Thymidylate kinase from a member of the Chlamydiota is the target here; the enzyme phosphorylates dTMP to dTDP. The site chosen on it poses a mixed chemical problem. Oily and aromatic side chains lie exposed among arginines and lysines on one side, while the other side is richer in acids. A small helical binder has to cover the greasy surface without leaving charges badly matched, and it has to satisfy polar groups along the edges. Every structure and every binding effect described below is computed, not measured, and any of them may be mistaken.

Target sequence: MISSSQRRRLKQQLGSKKRSKKRFKLTQDPSKPSNRRGLFITFEGGEGAGKTTLIEQIVKSLTESGHRVLTTREPGGTSLGEHIRTILLQHKEPISPYAELSLFLASRAQHILEVIGPALNEGKVVLCDRFNDSSIAYQGAARSLGMDKVSQFCDFVSQGYTPNLTLYLDLDPEVGLSRAAKARVQDRIESETVQFHRKIREAYIEIHKKDQKRFKLVDATLAPEQVFKEAMTHIKTLF
Starting binder, 73 residues: MITEEEAKERGKKYGKGEGNSLEAVRLLKELIKNGEYEKADLYLRYAKESAKDEGQIYKVLYIRSIARKMKKQ

On the target, F104, Y138, L89 and P75 form much of the greasy surface, with R85, R108, R130 and R143 close by. Farther along lie the acids E174, D187, E190 and E192, together with T193, F196 and H197. The starting binder meets this surface mainly with its second and fourth helices. Helix 2 places R26 and K29 near the acids, and helix 4 runs from E54 past I57, Y58 and Y62 to M70.

The first mutant combines R26H and E54K. In the starting design, binder R26 forms a salt bridge with target E190 and hydrogen-bonds to the backbone of R184. Binder E54, at the start of helix 4, pairs with target R108, hydrogen-bonds to S135, and lies against F104 and S134. The double mutant is computed to be highly unfavorable, and the starting design remains the running best. The model offers no trustworthy placement for either new side chain, so the contacts cannot explain the result. A likely contribution is charge, since K54 would bring a positive group towards R108, but the two substitutions are not separated.

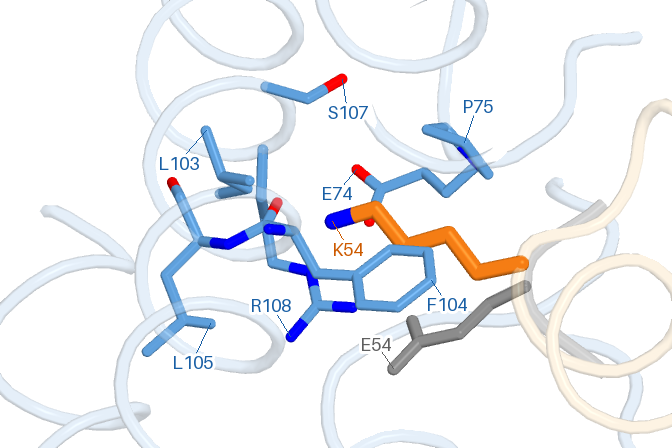
E54K laid onto the earlier design's pose, with the old side chain in gray, the new one in orange and target residues including E74, F104 and R108 in blue. Here and below, any dashes link polar atoms that lie close in one sampled model; a bond that most other predictions lack is treated as absent in the text.

The second mutant returns to E54 and joins E54L to A7V. Residue 7 is in helix 1 and has no lasting contact with the target, whereas E54 has the contacts just described. This pair is favored by the calculation and becomes the running best. L54 gives up the salt bridge to R108 and the hydrogen bond to S135, keeps the backbone pairing with E74, and touches Y138 as well as F104 and S134. V60 of the binder also comes to rest on L89. The gain probably reflects a nonpolar side chain suiting this partly aromatic surface, although A7V is present too and its share is unknown.

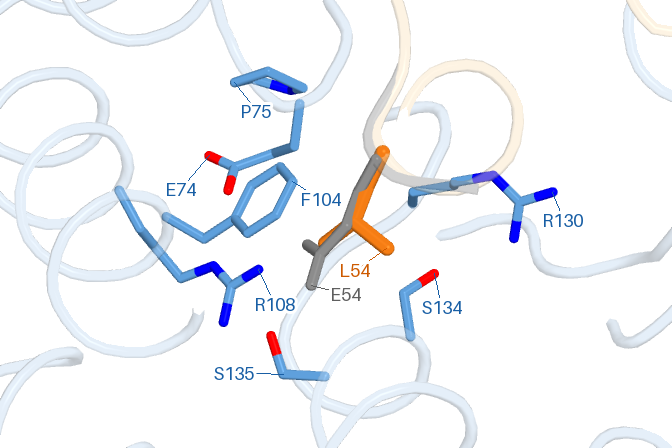
E54L beside target residues E74, F104, R108 and S134.

Next come L22V and L54D together. In the running best, binder L22 covers target L177 and E190 from helix 2, and L54 sits among F104, S134 and Y138. The calculation disfavors the double mutant, which is set aside. V22 is shorter and now touches A181 instead. D54 recovers a salt bridge with R108 but lies near the like-charged E74 and loses S134 and Y138. Lost nonpolar contact at both positions is a plausible cause; the pair does not show which matters more.

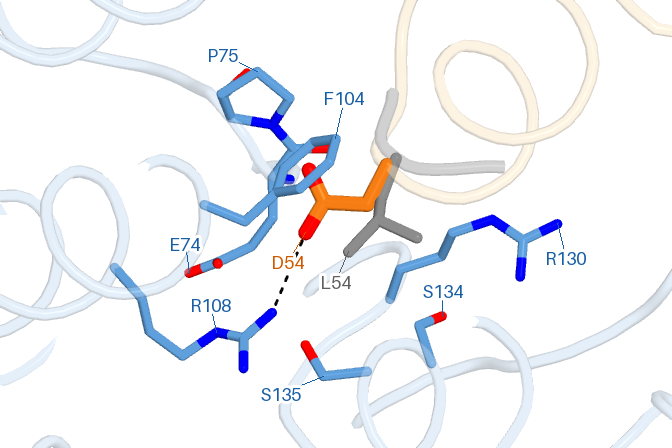
L54D beside target residues E74, F104, R108 and S134.

K33R is a single substitution on helix 2, at a residue with no steady partner on the target. The predicted effect on binding is negligible, and the running best stands. R33 finds no partner either, and exchanging one positive side chain for another out of reach of the target would be expected to change little.

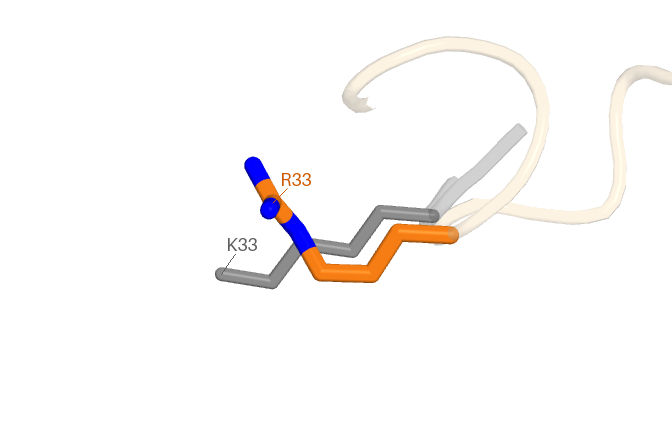
K33R, with no target residue close enough to be drawn.

The following mutant carries G19S and N20S in the loop before helix 2. G19 makes no lasting contact with the target, and N20 rests on target L177. Together the substitutions are predicted to improve binding, and both are carried forward in the new running best. S19 still touches nothing, and S20 makes only light contact with P173 and E174. The clearer changes are next door: the backbone and side chain of S21 both hydrogen-bond to E174, and the backbone of K16 pairs with that of G48. Smaller side chains may let the loop settle closer to the target, but neither serine can be credited alone.

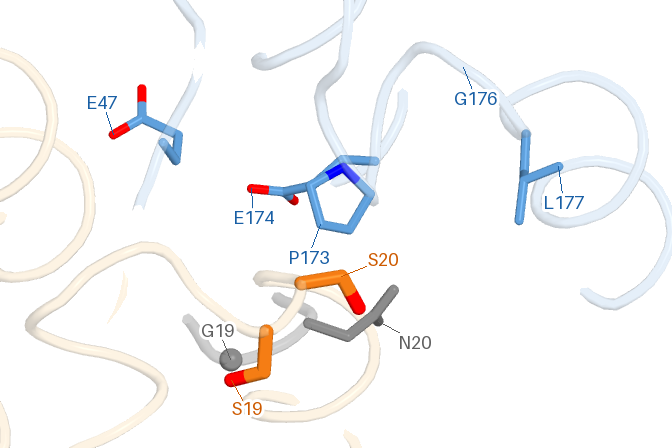
G19S and N20S beside target residues E47, P173, E174 and L177.

I66M alters helix 4 where binder I66 lies against target I189. Binding is predicted to be essentially unchanged, so the isoleucine stays. M66 keeps the same contact with I189, and one nonpolar side chain appears to serve as well as the other.

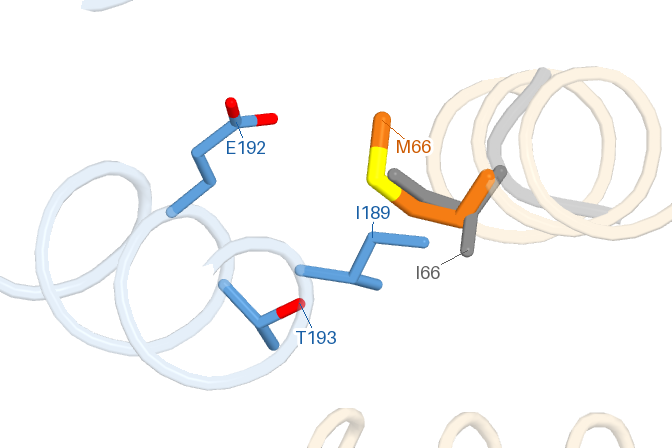
I66M beside target residues I189, E192 and T193.

In the next mutant K52M is paired with Y58H. Binder K52, in the loop before helix 4, lies along target R73 despite their like charges. Binder Y58 hydrogen-bonds to E100 and Q139 and touches F104, Y138 and R143. The calculation finds no meaningful difference, and neither substitution is kept. M52 reaches both R73 and R85, while H58 retains F104, Y138 and Q139 but loses the hydrogen bonds and the contact with R143. Removing a like charge at 52 could offset a weaker position 58, though the pair cannot test that.

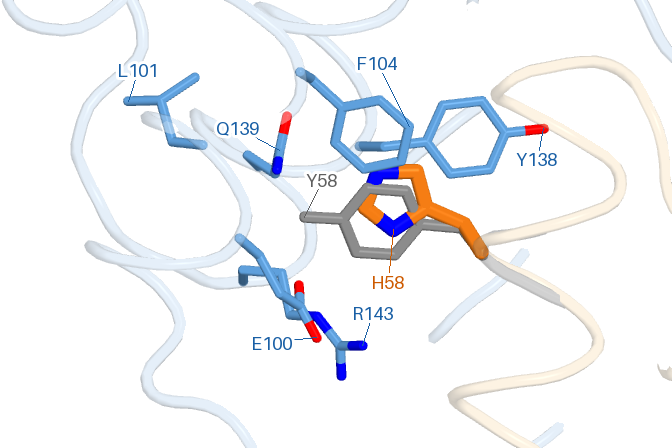
Y58H beside target residues E100, F104, Y138 and R143.

L54E and Q56E then place two acids near the start of helix 4. L54 touches F104, S134 and Y138, and Q56 has only slight contact with target E47. The pair is predicted to weaken binding, so L54 and Q56 remain. E54 does regain its salt bridge with R108 and its hydrogen bond to S135, but it loses Y138 and sits near the like-charged E74; E56 has no lasting partner. The restored polar contacts apparently do not repay the loss of leucine's nonpolar surface, with the caveat that Q56E may also contribute.

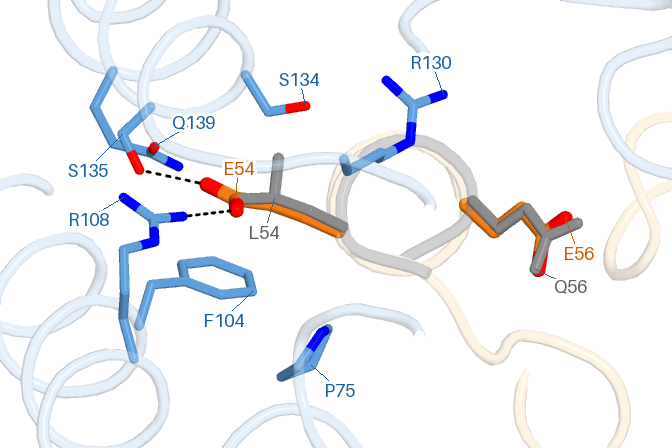
L54E and Q56E beside target residues F104, R108, S134 and S135.

R26Q and K29I change two basic residues of helix 2. R26 holds E190 by a salt bridge and the backbone of R184 by a hydrogen bond, while K29 forms salt bridges with D187 and E190. This double mutant is predicted to impair binding and is not retained. Q26 still hydrogen-bonds to E190 and now to the backbone of A181, but I29 only rests against E190. Neither new side chain carries a positive charge, which likely leaves these target acids less well matched.

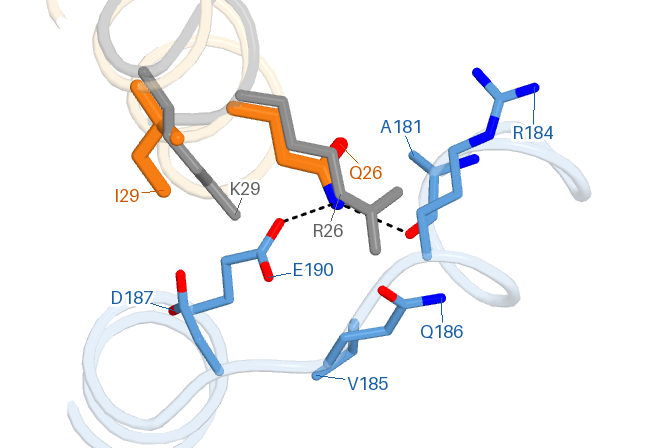
R26Q and K29I beside target residues R184, D187 and E190.

The next mutant unites S20T with K29Y. S20 lies lightly against P173 and E174, and K29 again has its salt bridges with D187 and E190. A large predicted loss follows, and the running best is unchanged. T20 has no lasting contact, Y29 lies on Q186, and S21 loses its side-chain hydrogen bond to E174. Tyrosine cannot replace the charge of lysine beside two acids, which probably accounts for part of the loss; the share due to S20T is unresolved.

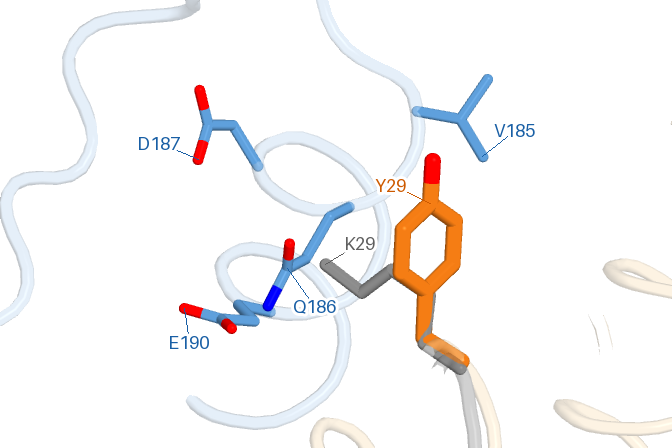
K29Y beside target residues Q186, D187 and E190.

K59S and Y62K fall on helix 4. K59 forms a salt bridge with target E174 and touches H197, while Y62 hydrogen-bonds to T193 and lies against T193 and F196. Taken together they are predicted to be neutral, and K59 and Y62 stay in place. S59 hydrogen-bonds to E47, and K62 forms a salt bridge with E192 while keeping F196. New polar contacts may compensate for those lost, but a neutral pair could also hide two opposing effects.

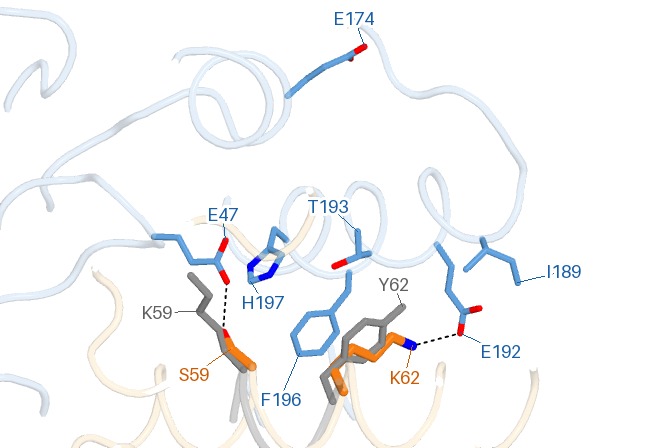
K59S and Y62K beside target residues E47, E192, T193 and F196.

G17I is a lone substitution in the loop ahead of helix 2. G17 makes only light contact with target E47 and P173. The mutant is computed to be highly unfavorable, and G17 is kept. No reliable placement is predicted for I17, so the contacts offer no direct explanation. The bulk of isoleucine, where glycine has no side chain, is the simplest suspect.

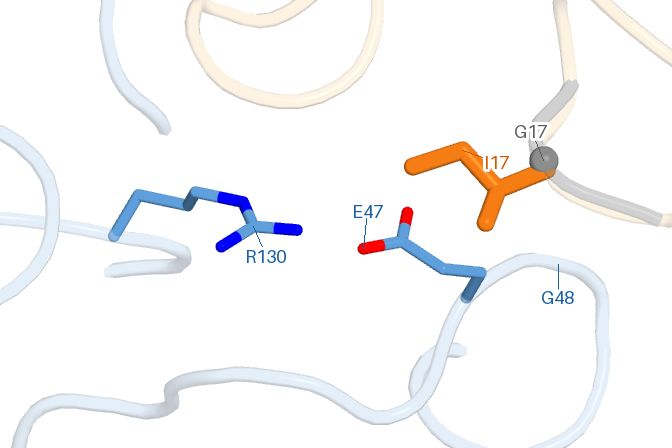
G17I laid onto the earlier design's pose, beside target residues E47, G48 and R130.

S21T and L22R are neighbors at the start of helix 2. S21 hydrogen-bonds to E174 and H197, and L22 covers A181 and E190. The calculation disfavors this pair, which is discarded. T21 keeps its hydrogen bond to H197 but loses those to E174, and R22 moves onto V194. A charged arginine is probably a poor substitute for leucine beside nonpolar residues, though S21T may add to the loss.

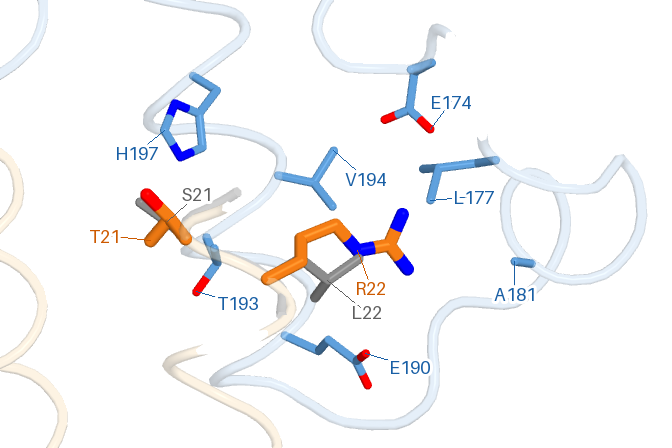
S21T and L22R beside target residues E174, A181, E190 and H197.

Y58M revisits helix 4, this time alone. Y58 hydrogen-bonds to E100 and Q139 and lies against F104, Y138 and R143. The substitution is predicted to strengthen binding, and M58 enters the running best. The methionine gives up both hydrogen bonds but covers E100, F104, Y138 and R143, and L61 now touches E100. A flexible, nonpolar side chain seems to suit this mostly aromatic pocket better than the tyrosine hydroxyl does.

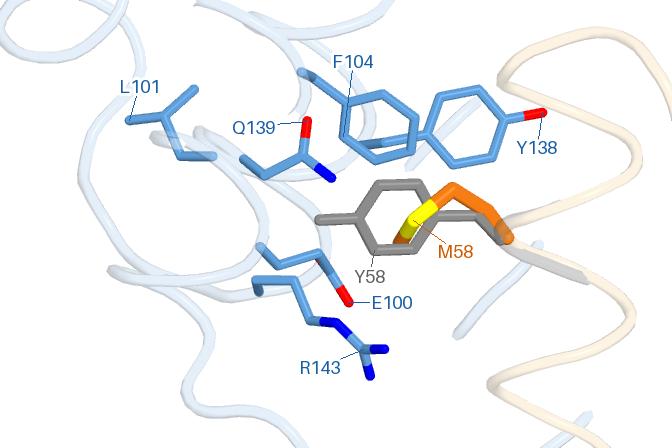
Y58M beside target residues E100, F104, Y138 and R143.

The last mutant joins L54N to L61M. L54 touches F104, R130, S134 and Y138, and L61 touches E100. The pair brings a predicted loss, and both leucines remain. N54 hydrogen-bonds to E74 and still meets F104, but it no longer reaches R130, S134 or Y138; M61 keeps E100 and adds L88. The polar, shorter asparagine is the likelier weakness, although the two substitutions are not tested apart.

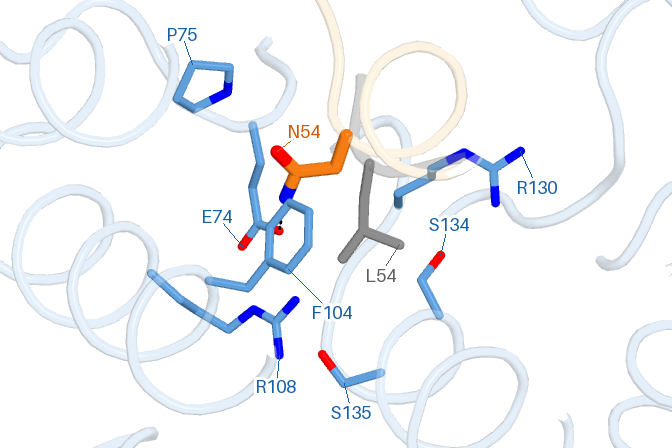
L54N beside target residues E74, F104, S134 and Y138.

The overall best is therefore the Y58M mutant, which also carries A7V, G19S, N20S and E54L. It is predicted to bind far better than the starting design.

Final binder: MITEEEVKERGKKYGKGESSSLEAVRLLKELIKNGEYEKADLYLRYAKESAKDLGQIMKVLYIRSIARKMKKQ

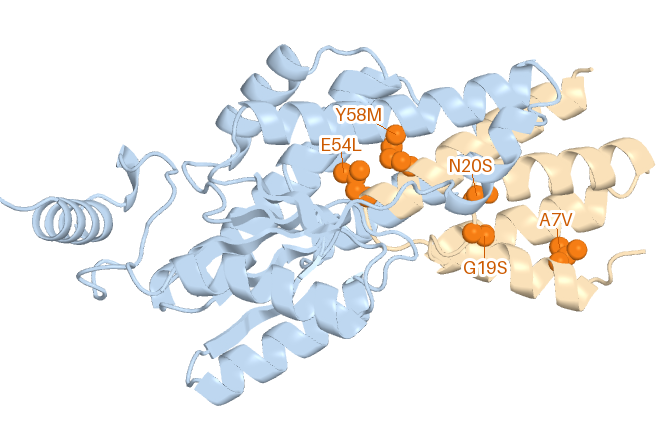
The whole final complex, with the target in pale blue, the binder in pale orange and the side chains that differ from the start as orange spheres.

Taken together, the predictions favor a binder that treats this site as two neighboring surfaces. Around F104 and Y138, they favor nonpolar side chains at binder positions 54 and 58. Leucine at 54 fares better than glutamate, aspartate, asparagine or lysine in the combinations tried, even where an acid regains R108. Each of those comparisons includes a second substitution, so the preference is consistent but not isolated. Methionine at 58 is the better-supported choice, because it was tested alone.

Near D187 and E190, the predictions favor keeping R26 and K29 positively charged; every mutant that removes either charge is disfavored, always alongside another substitution. At 22, leucine is preferred over valine or arginine with the same caveat. In the loop before helix 2, G17 should stay small, and serines at 19 and 20 are favored as a pair. Positions 33 and 66 tolerate the similar side chains tried. What to avoid, on this evidence, is bulk at 17, polar or charged groups at 54, and the loss of positive charge facing the target's acids.